The target is an HMA domain-containing protein from Bacteroidota.

Target sequence: MIEVFRTNIDTVKEAAVMAGKLAEKLPGSRINFDLEDCDRVLRVEAAFVCPEEVRGLLLASGYHCERLD

Starting binder sequence: SSEEEYEILEDILLELAQNGREAKENGDLEEEEELFEEAFYILLEIENSPKAQINFYMAAKSVSEESLEEKIEEAKEKGADVALDILEDVLEDQ

Folding the sequences together gives this model.
Amino acid sequence: MIEVFRTNIDTVKEAAVMAGKLAEKLPGSRINFDLEDCDRVLRVEAAFVCPEEVRGLLLASGYHCERLD
Amino acid sequence: SSEEEYEILEDILLELAQNGREAKENGDLEEEEELFEEAFYILLEIENSPKAQINFYMAAKSVSEESLEEKIEEAKEKGADVALDILEDVLEDQ
């Protein structure tokens, strides 16, 4: 299952730090940022993805996270 | 080299980083090291790619300090400033 989110993460270093936190908290997930997208897209792929957990992890780091349909 | 080749290299690096993390989770540290090394050489071809940089960061965070120090030396020799910055940031965070 793939969940896609709009974020306000603007830099490579911020995205890499956040991707590391996500990978640690969501083992077995594949994390992909696309900062060239105007929505600064985060894609999370795993057998199961809880959107509220992903949003909570980004919010705890100070980032906006909105699930895209 | 074309836009298509650039995107292919970005996708390969993404897969190497993901597969390296899986290898580490499975305890296959030799495979992880090989995948990290391949990711390093791909980054050198597309250093300007934000996607490549992000995925190389992720690959580098999972490998040993010894592996990081080895590639730091190689990046210095090659003048690969983007790769060097990433490797040094990861090493400092350990």

All structures and effects on binding described here are predicted by computation, and none has been measured.

The first step swaps the binder's glutamine 18 to methionine and isoleucine 54 to leucine. Gln18, in helix 1, lies against the target's Arg30 and hydrogen-bonds to the Ile31 backbone, while Ile54, in helix 3, rests on the target's Val12, Ala15 and Leu35. The pair is predicted to impair binding severely and is dropped. No reliable bound arrangement emerges, so the cause is uncertain.

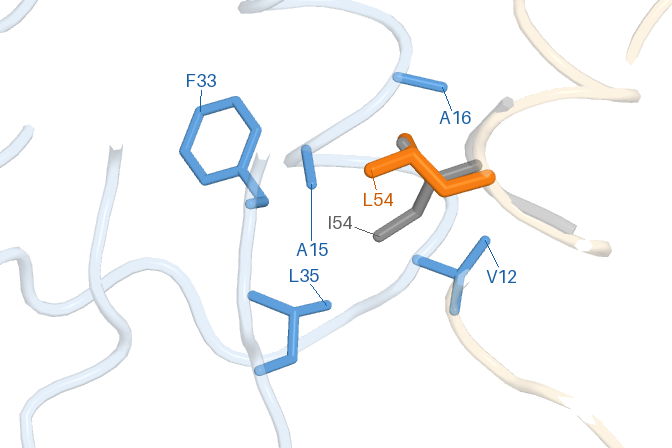
Isoleucine 54 to leucine near the target's Val12, Ala15 and Leu35, with the old side chain gray, the new one orange and target residues blue. These views use one predicted model apiece and draw its polar contacts as dashes; only those that persist from model to model count as bonds in the text.

Again from the starting design, lysine 51 and asparagine 55 both go to arginine. In helix 3, Lys51 grazes the target's Asn32 and Phe33, and Asn55 its Ile31. The variant underperforms in silico and is set aside. Arg51 forms salt bridges with the target's Asp34 and Glu36, and Arg55 hydrogen-bonds to its Asn32, so the favorable-looking contacts do not explain the result.

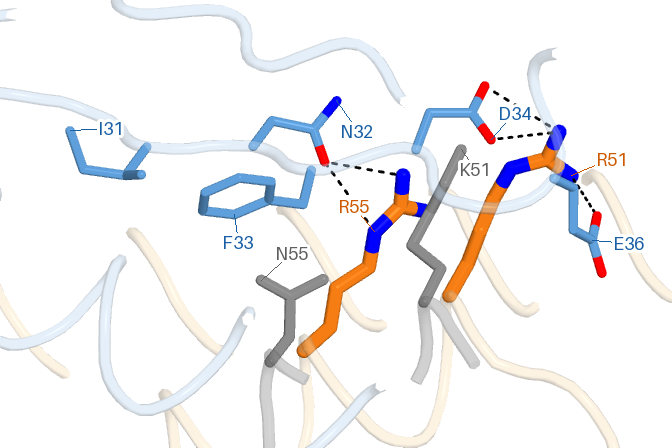
Lysine 51 and asparagine 55 to arginine, beside the target's Asn32, Asp34 and Glu36.

Next come tyrosine 6 to arginine in helix 1 and isoleucine 42 to threonine in helix 2, where neither old residue touches the target consistently. These swaps are predicted to improve binding, and the variant becomes the best design so far. Thr42 stays out of contact, but Arg6 forms a salt bridge with the target's Glu36. Its positive charge may also offset repulsion between Glu36 and the binder's nearby Glu10.

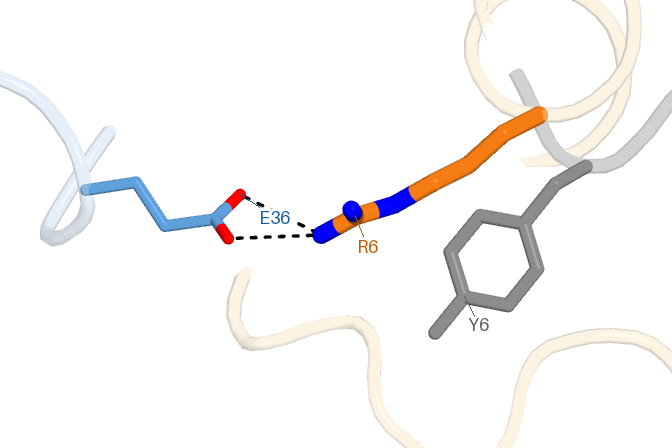
Tyrosine 6 to arginine, with the target's Glu36.

The following step changes proline 50 to arginine and lysine 78 to glutamate. Pro50, in helix 3, sits against the target's Glu36, while Lys78, in helix 4, makes no lasting contact. The combination is predicted to be harmful and is not kept. Arg50 reaches the target's Val12, Leu35 and Asp10 backbone and pairs with Glu36, but the binder's Arg6 and Lys51 lose their salt bridges. The new arginine may simply displace existing partners.

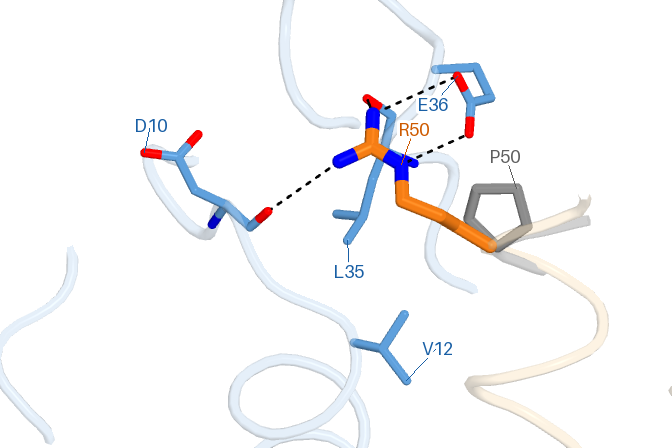
Proline 50 to arginine, among the target's Asp10, Val12, Leu35 and Glu36.

Glutamate 34 to lysine, isoleucine 54 to valine and lysine 61 to methionine are tried together. The binder's Glu34, in helix 2, is off the interface; Ile54 now covers the target's Val12, Ala15, Ala16 and Leu35, and Lys61, in helix 3, skims its Ala16 and Val17. This variant outperforms the best design so far in silico and replaces it. Val54 keeps the isoleucine's partners, Met61 settles on Ala16 and Val17, and the binder's Tyr57 gains the target's Val12, although Lys51 loses its salt bridge to Asp34. Lys34 makes no steady contact. A closer nonpolar fit against the target's helix is plausible, but no single swap can take the credit.

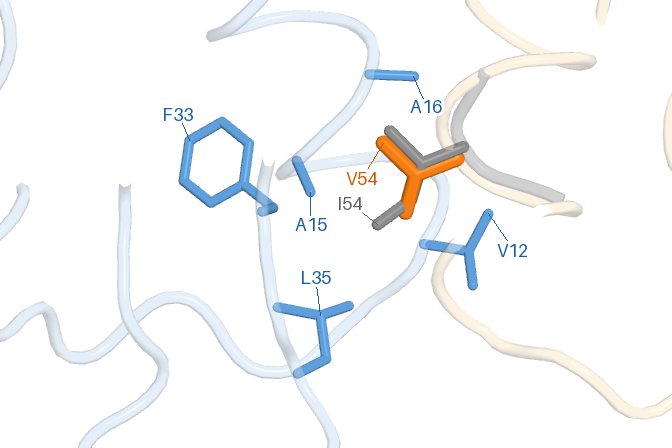
Isoleucine 54 to valine, facing the target's Val12, Ala15, Ala16 and Leu35.

Another step returns arginine 6 to tyrosine and threonine 42 to isoleucine. Only Arg6 engages the target, through Glu36. The reversal is predicted to impair binding, so Arg6 and Thr42 stay. Neither restored residue holds a contact, which points to the lost salt bridge, though the two positions have again changed together.

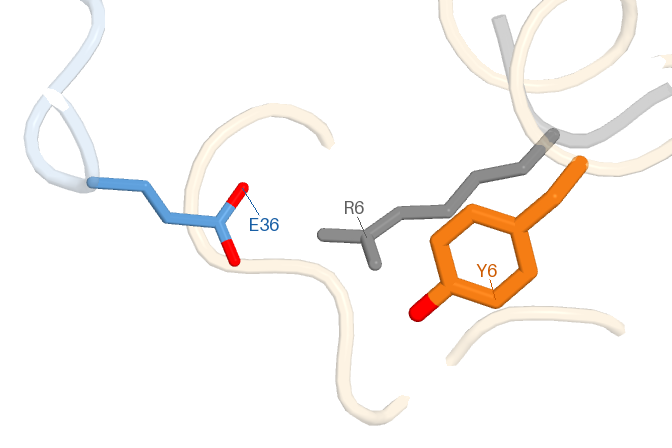
Arginine 6 to tyrosine, with the target's Glu36.

Proline 50 to histidine is then paired with valine 54 to threonine. Pro50 touches the target's Glu36, and Val54 its nonpolar patch of Val12, Ala15, Ala16 and Leu35. In silico the variant underperforms badly, and it is discarded. His50 adds contact with Val12, but Thr54 loses Val12 and Leu35. Threonine resembles valine in shape, yet its hydroxyl probably suits these hydrocarbon surroundings poorly; losing the proline may also contribute.

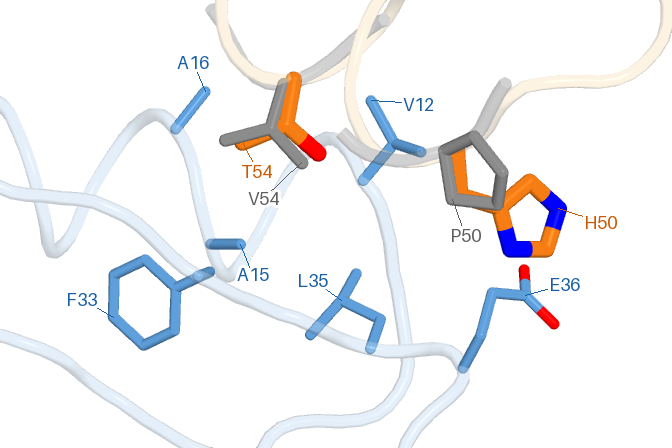
Valine 54 to threonine and proline 50 to histidine, near the target's Val12, Leu35 and Glu36.

Still in helix 3, lysine 51 goes to methionine and methionine 58 to alanine. Lys51 leans on the target's Asp34, and Met58 on its Ala19. Together they are predicted to be helpful, and both enter the best design so far. Met51 lies across the target's Asn32 and Asp34, while Ala58 meets its Ala16. An uncharged chain may lie more easily along the target's strand, and the small alanine may let the helices nest more closely.

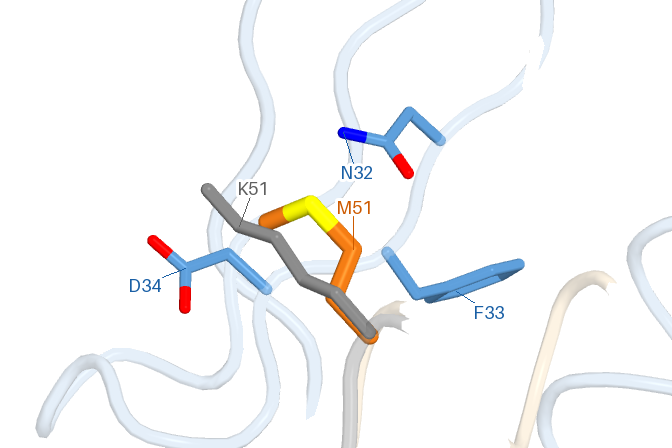
Lysine 51 to methionine, against the target's Asn32, Phe33 and Asp34.

The next swaps are arginine 21 to isoleucine and proline 50 to lysine. Arg21, in helix 1, touches the target's Ala23, and Pro50 its Glu36. Binding is predicted to be impaired, and neither is retained. Ile21 has no steady partner, Lys50 touches Glu36 without forming a salt bridge, and the binder's Gln18 loses a hydrogen bond to the target's Ser29 backbone. Val54 gains the target's Phe33, apparently too little to compensate.

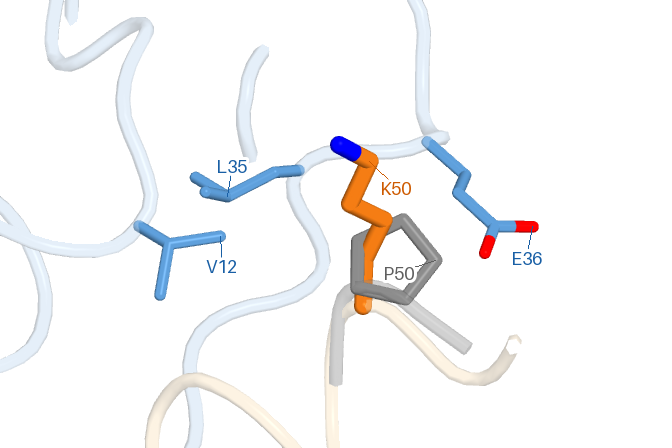
Proline 50 to lysine, near the target's Val12, Leu35 and Glu36.

Leucine 14 to phenylalanine comes with methionine 61 to leucine. Leu14, in helix 1, rests on the target's Arg30 and Asn32, and Met61 on its Ala16 and Val17. The swaps are predicted to be harmless but bring no gain, so the best design so far stands. Phe14 adds the target's Ile31 and Leu61 keeps the methionine's partners, while Gln18 loses its bond to Ser29. Both sites seem to accept another nonpolar side chain.

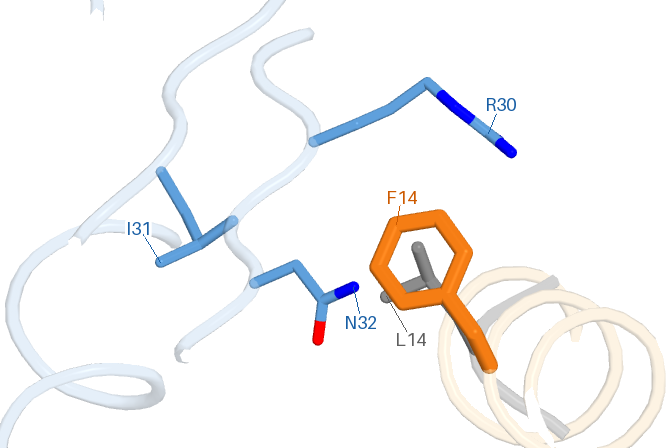
Leucine 14 to phenylalanine, over the target's Arg30, Ile31 and Asn32.

A further step takes glutamine 18 to glutamate and methionine 51 to arginine. Gln18 bonds to the target's Ser29 backbone and lies against Arg30; Met51 covers its Asn32 and Asp34. The variant underperforms in silico and is left behind. Glu18 gains a salt bridge with Arg30 but gives up the backbone bond. Arg51 touches the target's Phe33 and Asp34 and approaches its positively charged Arg43, and the binder's Asn55 loses a hydrogen bond to Asn32. As before, arginine at 51 accompanies a decline, here perhaps through repulsion.

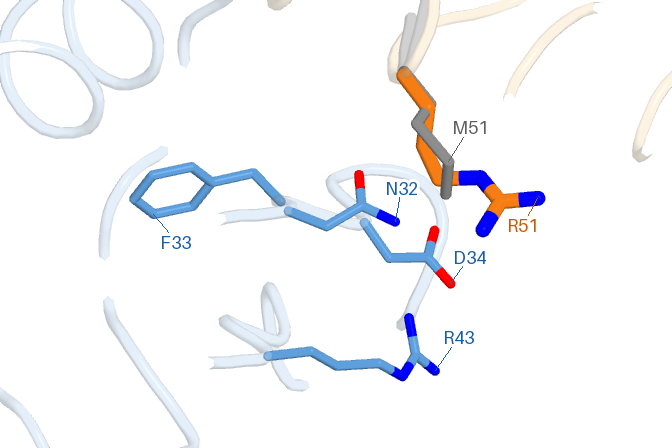
Methionine 51 to arginine, near the target's Phe33, Asp34 and Arg43.

In helix 1, arginine 6 to tyrosine is combined with leucine 14 to glutamine. Arg6 pairs with the target's Glu36, and Leu14 touches its Arg30 and Asn32. This is predicted to be very harmful and is rejected. Tyr6 is out of contact, Gln14 keeps only Asn32, and the binder's Val54 and Asn55 lose the target's Leu35 and Asn32, respectively. The loosening appears to spread to helix 3.

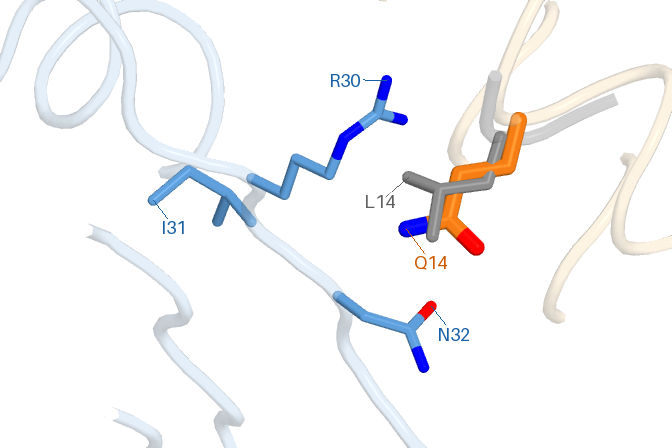
Leucine 14 to glutamine, beside the target's Arg30, Ile31 and Asn32.

Leucine 14 to tyrosine and glutamate 15 to proline follow. Both old residues lie against the target's Arg30, with Glu15 forming a salt bridge and Leu14 also reaching Asn32. A large impairment of binding is predicted, and the swaps are dropped. Tyr14 retains only Arg30, Pro15 has no steady contact, and the binder's Arg6 and Gln18 lose their bonds to Glu36 and Ser29. Proline cannot donate a backbone hydrogen bond and probably distorts the middle of helix 1.

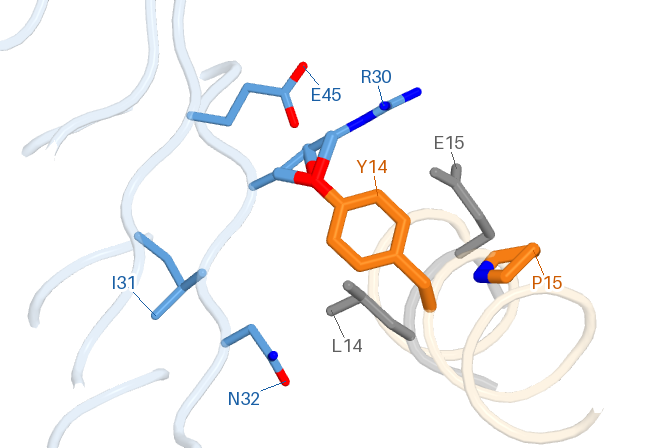
Leucine 14 to tyrosine and glutamate 15 to proline, near the target's Arg30 and Asn32.

The next step swaps aspartate 11 to serine, proline 50 to arginine and glutamine 53 to histidine. Asp11, in helix 1, brushes the target's Arg30; in helix 3, Pro50 touches its Glu36 and Gln53 its Val12. The variant falls far behind in silico and is not adopted. Ser11 loses contact, His53 stays on Val12, and Arg50 touches the target's Leu35 and hydrogen-bonds to Glu36 and the Asp10 backbone. These contacts offer little explanation, though proline's rigidity near the start of helix 3 may matter.

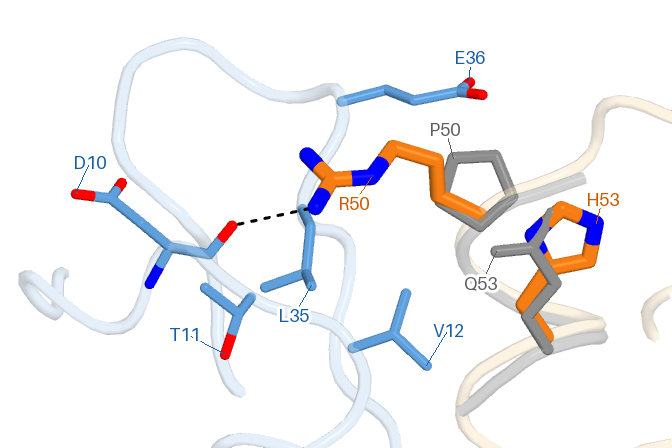
Proline 50 to arginine and glutamine 53 to histidine, with the target's Asp10, Val12, Leu35 and Glu36.

Valine 54 to methionine is tested with aspartate 93 to glutamine. Val54 occupies the target's nonpolar patch, and Asp93, in helix 5, forms a salt bridge with its Lys13. The pair is predicted to impair binding greatly and is discarded. Met54 trades the target's Val12 and Leu35 for Phe33, and neutral Gln93 only grazes Lys13. The binder's Leu14 leaves Arg30, and Gln18 moves its backbone bond from the target's Ser29 to Ile31, suggesting that the longer side chain shifts the binder.

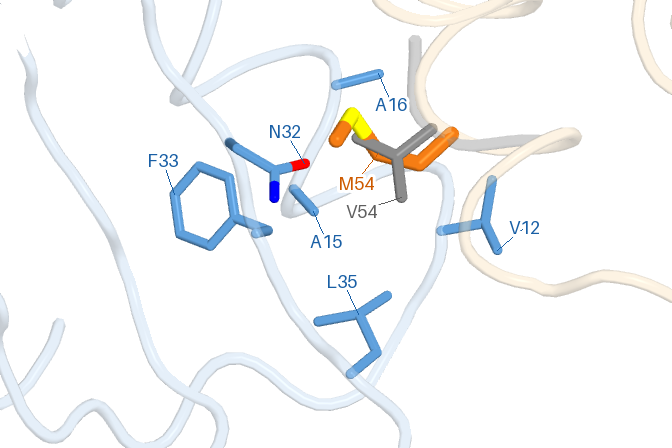
Valine 54 to methionine, among the target's Val12, Ala15, Ala16, Phe33 and Leu35.

Helix 1 then receives leucine 14 to serine, glutamate 15 to tyrosine and glutamine 18 to aspartate. All the old residues touch the target's Arg30, with Leu14 also on Asn32 and Gln18 bonded to Ser29. The set is predicted to leave binding essentially unchanged and is not carried forward. Ser14 hydrogen-bonds to Arg30 and Asn32, while Tyr15 and Asp18 make only glancing contact and Val54 loses Leu35. The serine's bonds may offset these losses, so this polar face seems to admit more than one solution.

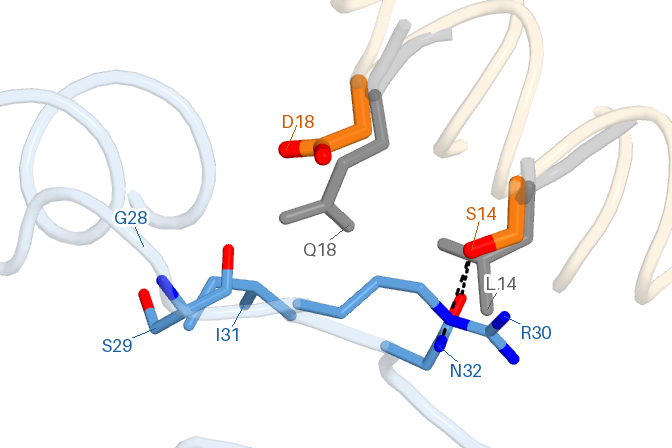
Leucine 14 to serine and glutamine 18 to aspartate, along the target's Ser29, Arg30 and Asn32.

Arginine 6 to glutamate and proline 50 to aspartate change two residues that both contact the target's Glu36. They are predicted to be strongly harmful, and the best design so far is retained. Glu6 has no steady contact, and Asp50 presses a negative charge against Glu36. Attraction has probably given way to repulsion.

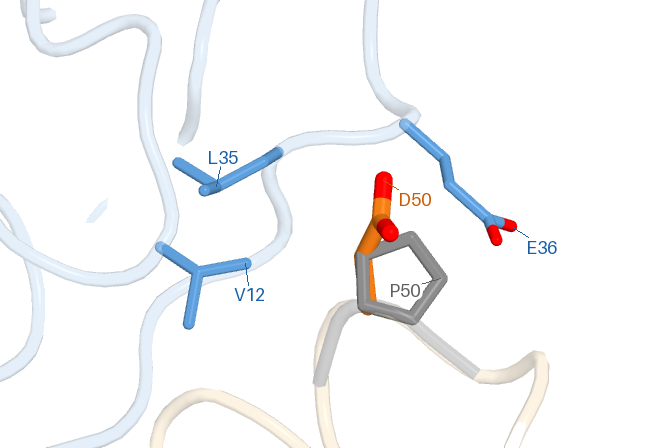
Proline 50 to aspartate, near the target's Val12, Leu35 and Glu36.

Arginine 6 to asparagine is tried with valine 54 to phenylalanine and tyrosine 57 to methionine. Arg6 pairs with the target's Glu36, Val54 sits on its nonpolar patch, and Tyr57 spans its Val12, Lys13 and Ala16. The variant underperforms by a wide margin in silico and is rejected. Its placement is too uncertain to assign contacts, but crowding by the phenyl ring and loss of the Arg6 charge are plausible causes.

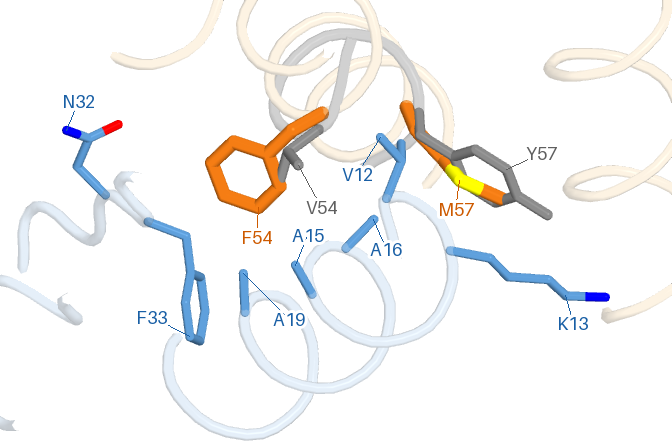
Valine 54 to phenylalanine and tyrosine 57 to methionine, near the target's Val12, Lys13, Ala15 and Ala16.

The best design overall carries Arg6, Lys34, Thr42, Met51, Val54, Ala58 and Met61. It far outperforms the starting design in silico, and its interface is modelled with confidence.

Final binder sequence: SSEEEREILEDILLELAQNGREAKENGDLEEEEKLFEEAFYTLLEIENSPMAQVNFYAAAMSVSEESLEEKIEEAKEKGADVALDILEDVLEDQ

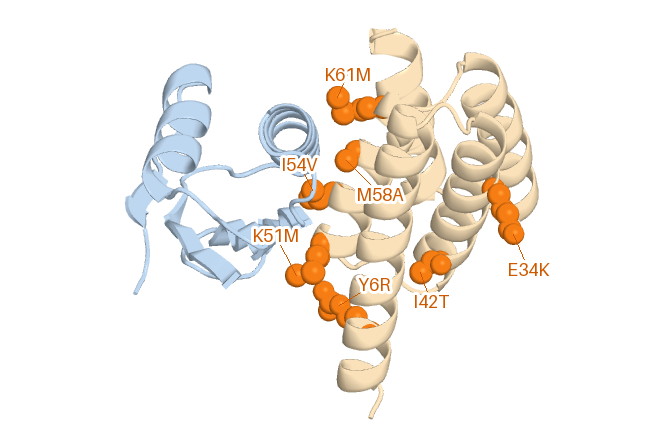
The whole final complex, with the target pale blue, the binder pale orange and side chains that differ from the start as orange spheres.

Against this target, the predictions favor a close, mostly nonpolar fit along binder helix 3. Position 54 suits a compact hydrophobic residue such as valine, facing the target's Val12, Ala15, Ala16 and Leu35. Around it, the favored design places Tyr57 over the target's Val12, Lys13 and Ala16, a small Ala58 against Ala16, methionine or leucine at 61 on Ala16 and Val17, and an uncharged Met51 along Asn32 and Asp34. Complementary charges line the edges: the binder's Arg6 with the target's Glu36, and Asp93 with Lys13. Binder positions 14, 15 and 18 cover the target's stretch from Ser29 to Asn32 and allow some variety, through either packing or hydrogen bonds.

Since every swap came with others, individual effects remain inferences. With that limit, the predictions argue against replacing Pro50 or Arg6, putting a polar or larger residue at 54, using arginine at 51, placing proline within helix 1, or bringing more negative charge to the target's Glu36. They favor a new salt bridge mainly where it leaves the surrounding contacts intact.